# Fitting a helical minibinder to a PhnB-like domain

A β-sheet studded with oily side chains poses a packing problem: a binder must shield them from water without crowding them or burying polar groups unpaired. Our target, a PhnB-like domain-containing protein from Actinomycetes, offers such a sheet, bordered by loops. The structures here, and every verdict on binding, come from computation rather than experiment.

Target sequence: MANLNPYLSFRDNAREAMEFYQSVLGGDLDINVFSEYPDMMQDPSEGDLLMHAQLTTPDGLVLMASDTPSSMPYVTPQGFSVSLSGTSAETTRAVWDGLSDGATVTIPLAVAPWGGLFGMLVDRFGVNWMLNGDPA

Starting binder, 74 residues: SPAERLKAQYMEIAGRAIGARARIAAAENPEEIERAADELRQYLEEFRRNHPSEPIDEFIRQIEEVLERLLAAQ

In silico complex, binder last:
């Protein structure tokens, strides 16, 4: 079965981010740390960093993430947005409210001219989100 | 449809704003920041002129406010 999903890179806080997204979106969070893969780990102190993590929501949506070992350059992800579309108005509002904790709201969630809910924010981890929900 | 076109216009404008944010974040000096901001402003002005509608004008004003907040935070 083929999948297409965002893969997010973090400096060193992917666990915090993915646990946050789990609290907002629900679902199962599967984590593998670098200490489980010693040949991929240059600094033993980084064994608890996330080599790979996957969140699978109850509706089957997927987010993946990893940390970036300190030996590698890192740039905060830019130039993209994670878009959540086609959710009920109730779900859209709930997800928006959750993501907004610590966020910079770009476009407040509101009824758009086409009748659905639309909003944009940058969450507390620097990830851009767009929500495009069904009409209330 | 008109609704689909309007949504597509929103998405195009949002994409340009996200790109401008990325250019500002990557900038190495104030001149690069100003260039990124000016190019977004010029794009928005031209878009408003070429696609006059109340919803688009209102959305562009929101994006212009976002840009100004981003610049103030630099």

The binder's helix 1 runs from the target's P113 and W114 across F118 and M120 to its Q78–F80 loop. Helix 3 lies along the target's V105–I107. Every mutation is in the binder, and each mutant is built on the best design so far.

## K7E, Y10F, A14Y and A22V

Compared with the starting design, this mutant is predicted to bind far more loosely. Originally, K7 and Y10 meet the target's W114, A14 its M120 and A22 its Q78. The mutant reverses a charge, removes a hydroxyl and enlarges both alanines. It has no reliable pose, so no single cause emerges.

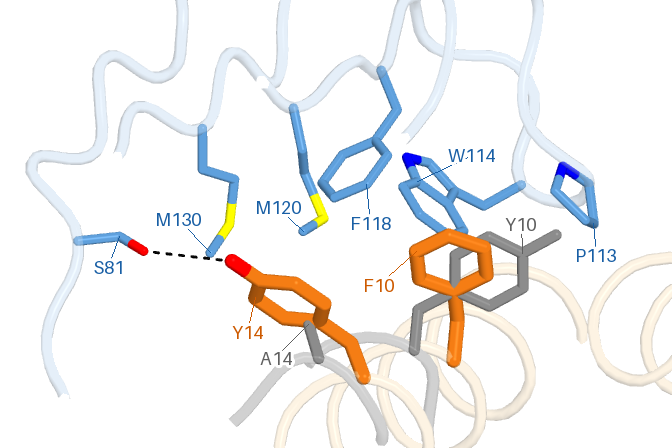
Y10F and A14Y near the target's W114, F118 and M120, with old side chains gray, new ones orange and target residues blue. Only one of the repeated predictions is pictured each time, with dashes for its possible hydrogen bonds; the description keeps to bonds found in a majority of the models.

## L6R, R21A, F59L and V66T

The model suggests that these mutations leave affinity much lower. The original residues touch the target's P113, V122, I107 with F118, and T106, respectively. The mutant cannot be placed confidently, but lost nonpolar surface is a plausible cost.

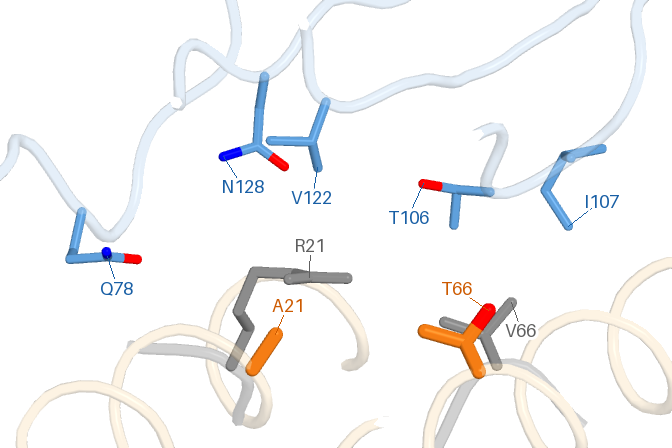
V66T and R21A, laid onto the earlier pose, near the target's T106 and V122.

## A22Y and R69F

The bottom line here is poorer predicted binding. A22 sits against the target's Q78, and R69 hydrogen-bonds to the backbone of its V105. Phenylalanine's side chain cannot donate that bond, and tyrosine may crowd the loop, though the mutant's pose is uncertain.

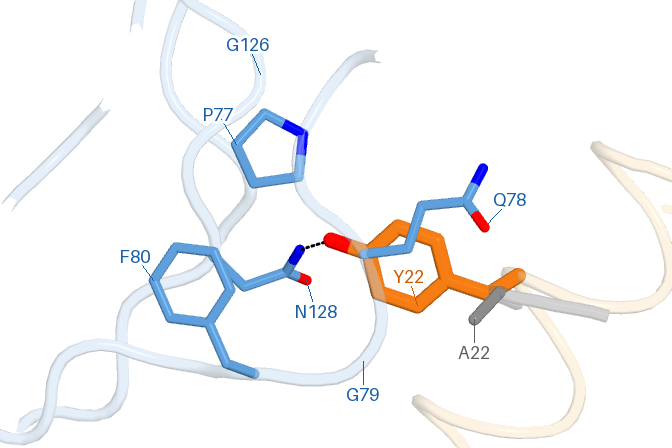
A22Y beside the target's Q78, G79 and F80.

## L6K, A14G, I18M and R21K

With these installed, the binder is expected to be inferior. The replaced residues cover the target's P113, M120, G79, F80 and V122. Glycine may loosen helix 1, but no dependable pose shows what changes.

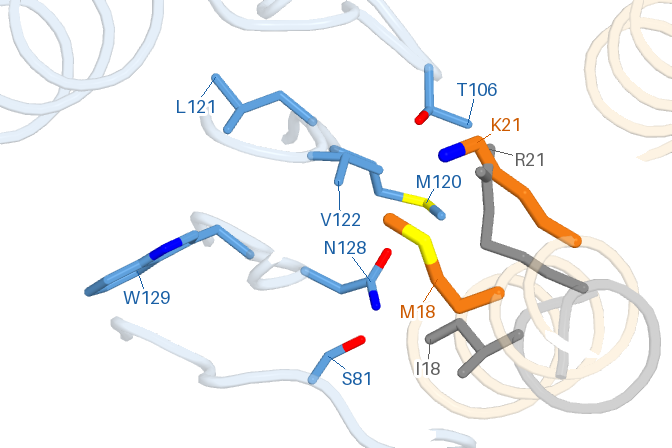
I18M and R21K near the target's M120, V122 and N128.

## A14Y and A25Q

When this pair is introduced, predicted binding declines. Y14 keeps alanine's contact with the target's M120, reaches M130 and hydrogen-bonds to S81. Position 25 only grazes the target's Q78, before and after. The binder's M11 gains the target's M130, while I18 loses M120. Perhaps the ring disturbs neighboring packing: added contacts need not mean a better fit.

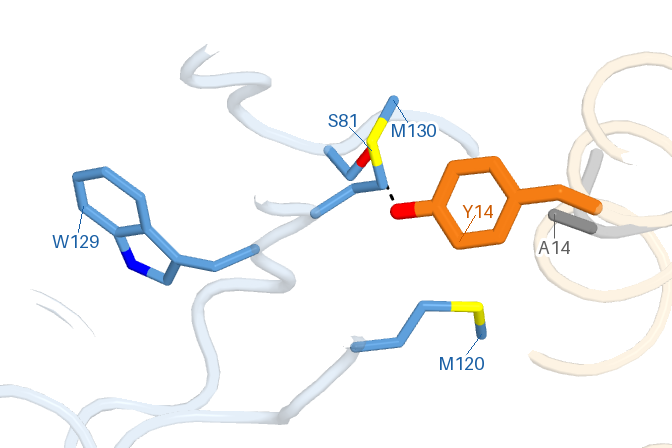
A14Y among the target's S81, M120 and M130.

## I18N and P55Y

This mutant binds more loosely in the prediction. I18 covers the target's G79, F80 and M120, and P55 rests against its P113. No convincing pose results, although a polar amide seems ill suited to isoleucine's largely nonpolar surroundings.

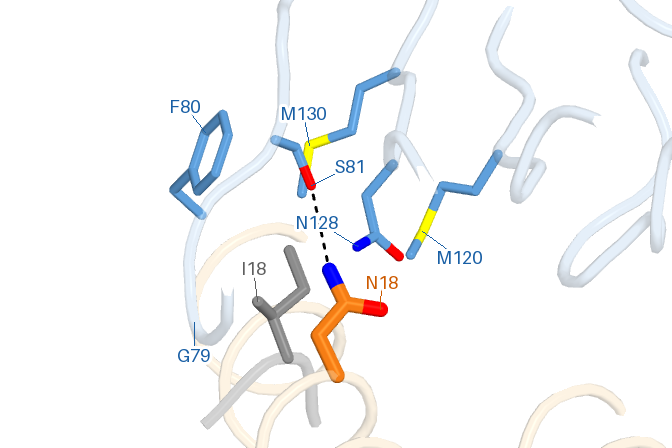
I18N near the target's G79, F80 and M120.

## A3N and A22G

The model puts affinity higher with this pair, and both mutations are carried forward. A3 only brushes the target's W114, whereas N3 lies against it. Where A22 presses on the target's Q78, G22 lightly touches Q78 and G79. Better coverage of the tryptophan or more room for the loop could be responsible.

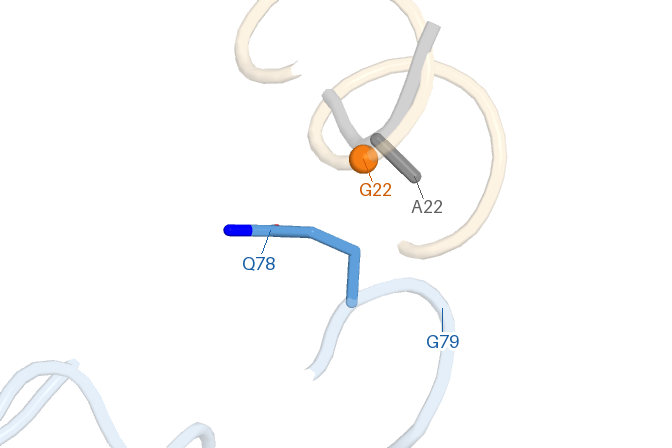
A22G beside the target's Q78 and G79.

## Y10P and G22A

The computed verdict is much poorer binding, with no trustworthy pose. Y10 spans the target's P113, W114 and F118. Proline removes that ring and disrupts helical hydrogen bonding. It is the likelier culprit, since alanine at 22, beside the target's Q78, merely restores the starting residue.

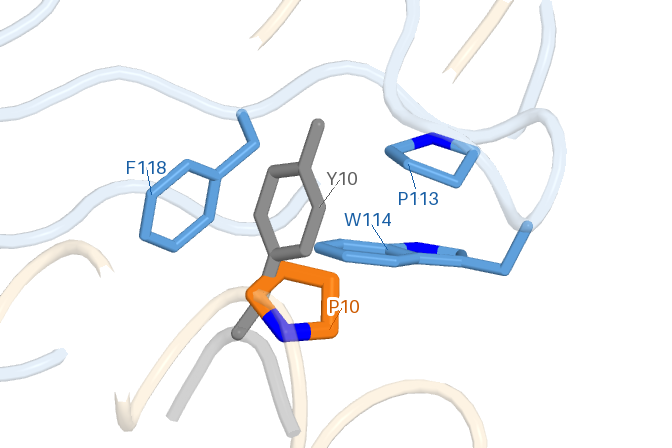
Y10P near the target's P113, W114 and F118.

## A17Y and I18V

With these installed, the binder is predicted to be superior, and both are kept. A17 makes no lasting target contact, but Y17 reaches the target's T106. V18 retains the target's G79 and F80 while giving up M120. The ring may extend the interface as the shorter valine eases the fit, though neither is tested alone.

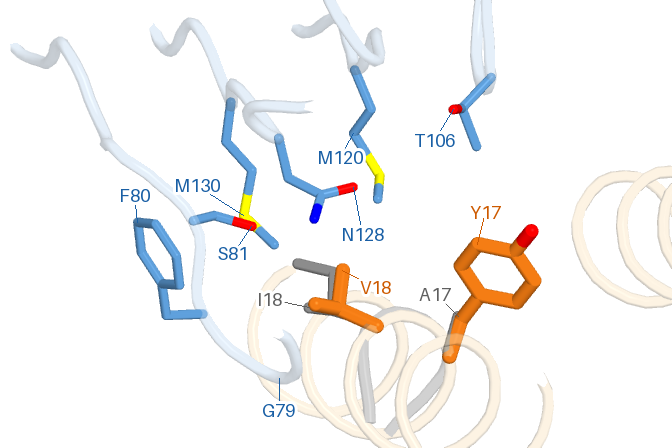
I18V and A17Y near the target's G79, F80, T106 and M120.

## Y10K, A14L, R21L and V66G

When these are introduced, modelled binding falls sharply and the pose becomes uncertain. Lysine replaces the ring against the target's P113, W114 and F118. Leucine adds bulk where A14 now meets the target's M120 and M130. The contacts of R21 and V66 with its V122 and T106 are also at risk.

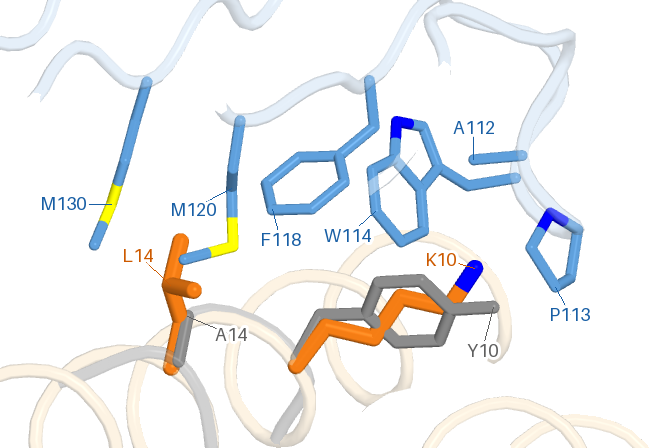
Y10K and A14L, laid onto the earlier pose, near the target's W114, F118, M120 and M130.

## P30A, H51N, E64L and V66A

Against the best design so far, this mutant gives tighter predicted binding, and all four mutations stay. Positions 30, 51 and 64 make no sustained target contact, before or after. A66 keeps valine's contact with the target's T106, and R69 gains a hydrogen bond to that residue's backbone. Alanine may let helix 3 settle closer, but the other mutations could act through the binder's fold.

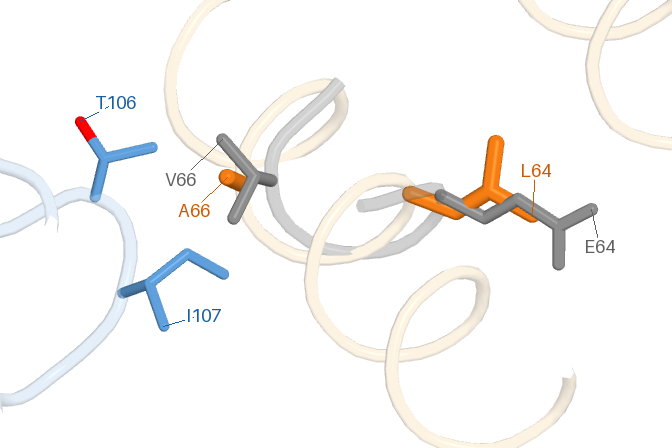
V66A and E64L, shown with the target's T106 and I107.

## L6R and A14L

The model suggests much lower affinity for this pair and finds no secure pose. L6 by now only skims the target's P113 and W114, while A14 fits against its M120 and M130. Leucine may overfill that space, although the new charge at 6 could also contribute.

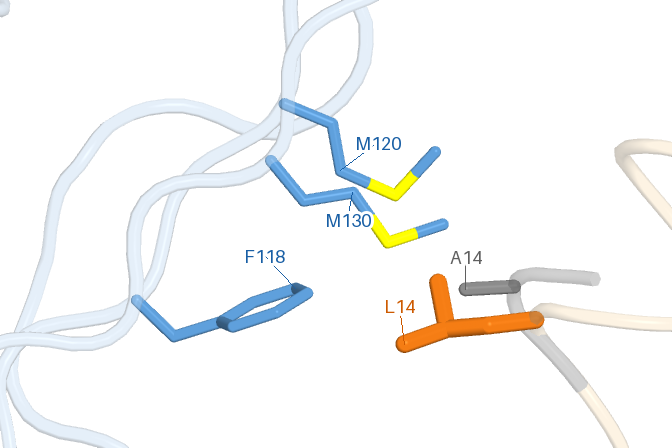
A14L near the target's F118, M120 and M130.

## L6F, K7Q, M11Q and V18A

The predicted result is far poorer binding. F6 engages the target's P113 and W114 more fully than leucine, and Q7 keeps W114 while hydrogen-bonding to N132. However, Q11 loses methionine's contact with the target's F118, and A18 only grazes G79 and S81 instead of covering G79 and F80. The binder's I63 gains the target's M120, and A25 loses Q78. Lost hydrophobic packing probably outweighs the additions.

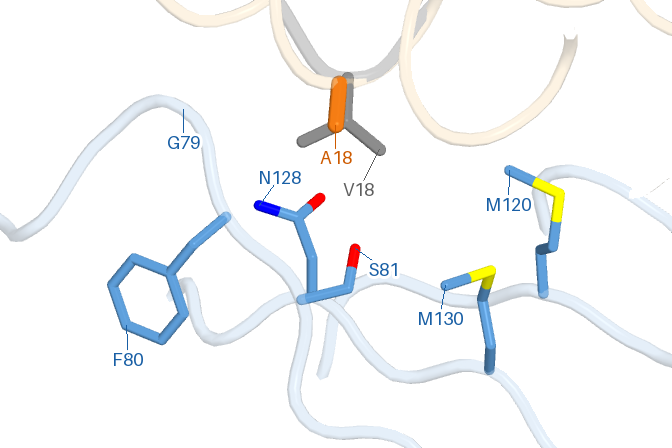
V18A near the target's G79, F80 and S81.

## N3L and G15L

With these installed, the binder is expected to be weaker. L3 touches the target's W114 just as asparagine does, while L15 loses glycine's faint contact with its M130. These small differences do not explain the decline.

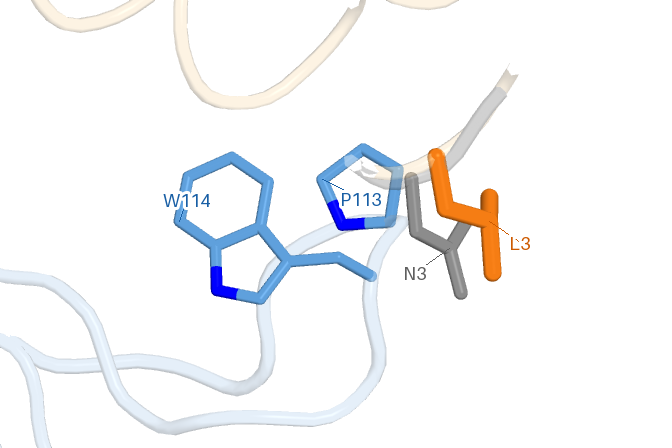
N3L beside the target's P113 and W114.

## M11E, Y17S, V18I and F59L

When these are introduced, computed binding drops steeply. E11 and L59 both lose the target's F118, though L59 keeps I107. S17 only brushes the target's T106 and M120, while I18 adds M120 and N128. The binder's A14, R21 and A25 lose the target's M130, V122 and Q78, respectively. Uncovering the target's F118 is a likely part of the cost.

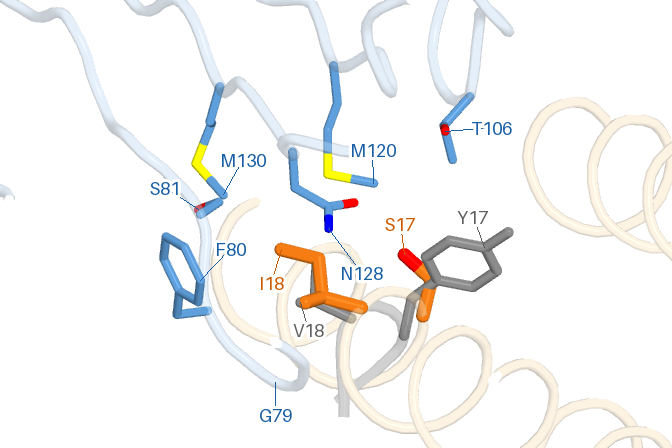
V18I and Y17S near the target's F80, T106, M120 and N128.

## Y17V, G22S, A25S and Q62R

This mutant is predicted to bind far more loosely. S22 meets the target's Q78 and hydrogen-bonds to its G79 backbone, but S25 leaves Q78. V17 scarcely reaches the target's T106, and R62 trades I107 for a glancing touch on P108. The binder also loses A14's contact with the target's M130 and R69's backbone bond. The new hydrogen bond apparently cannot offset these losses.

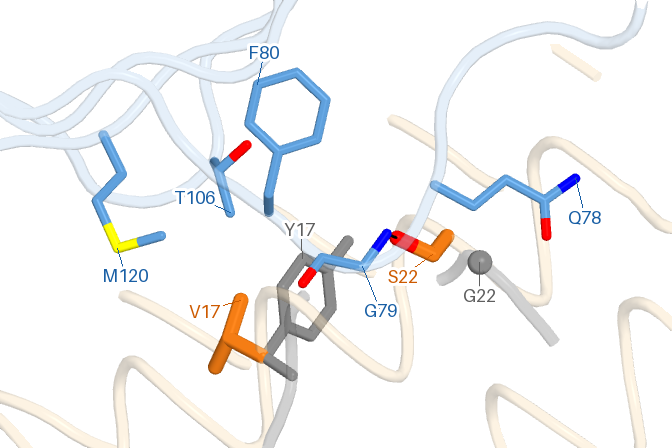
G22S and Y17V near the target's Q78, G79 and T106.

## K7L and F59Y

The model leaves affinity lower with this pair. L7 still meets the target's W114, and Y59 its I107 and F118, though the binder's A25 loses Q78. The contacts offer little explanation; burying tyrosine's hydroxyl is one possible cost.

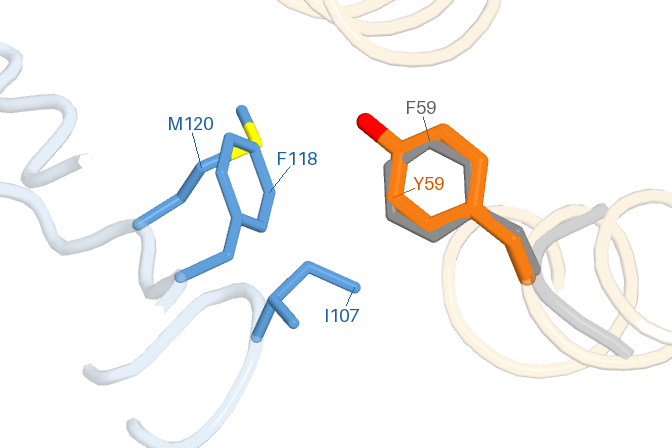
F59Y near the target's I107, F118 and M120.

## The resulting design

The best design overall carries A3N, A17Y, I18V, A22G, P30A, H51N, E64L and V66A. It is predicted to bind far better than the start, with a confidently modelled interface.

Final sequence: SPNERLKAQYMEIAGRYVGARGRIAAAENAEEIERAADELRQYLEEFRRNNPSEPIDEFIRQILEALERLLAAQ

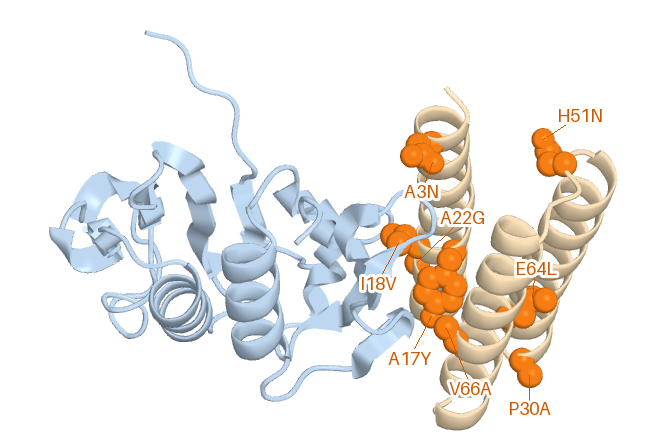
The final complex, with the target pale blue, the binder pale orange and changed side chains as orange spheres.

## What this target wants

The predictions favor a hydrophobic center: the binder's Y10, M11 and F59 around the target's F118, with N3, K7 and P55 helping to cover its P113–W114 loop. Along helix 1, they favor a small alanine at 14 against the target's M120 and M130, a long aromatic at 17 reaching T106, and valine at 18 against G79 and F80. R21 covers the target's V122, and the small G22 and A25 sit by its Q78. On helix 3, Q62 and I63 meet the target's I107, while A66 and a hydrogen-bonding R69 engage T106.

The predictions disfavor bulk at binder position 14, loss of the ring at 10, polar replacements at 11 and 18, and trading broad packing for an added hydrogen bond. Because every mutant combines mutations, these preferences remain inferences about individual positions.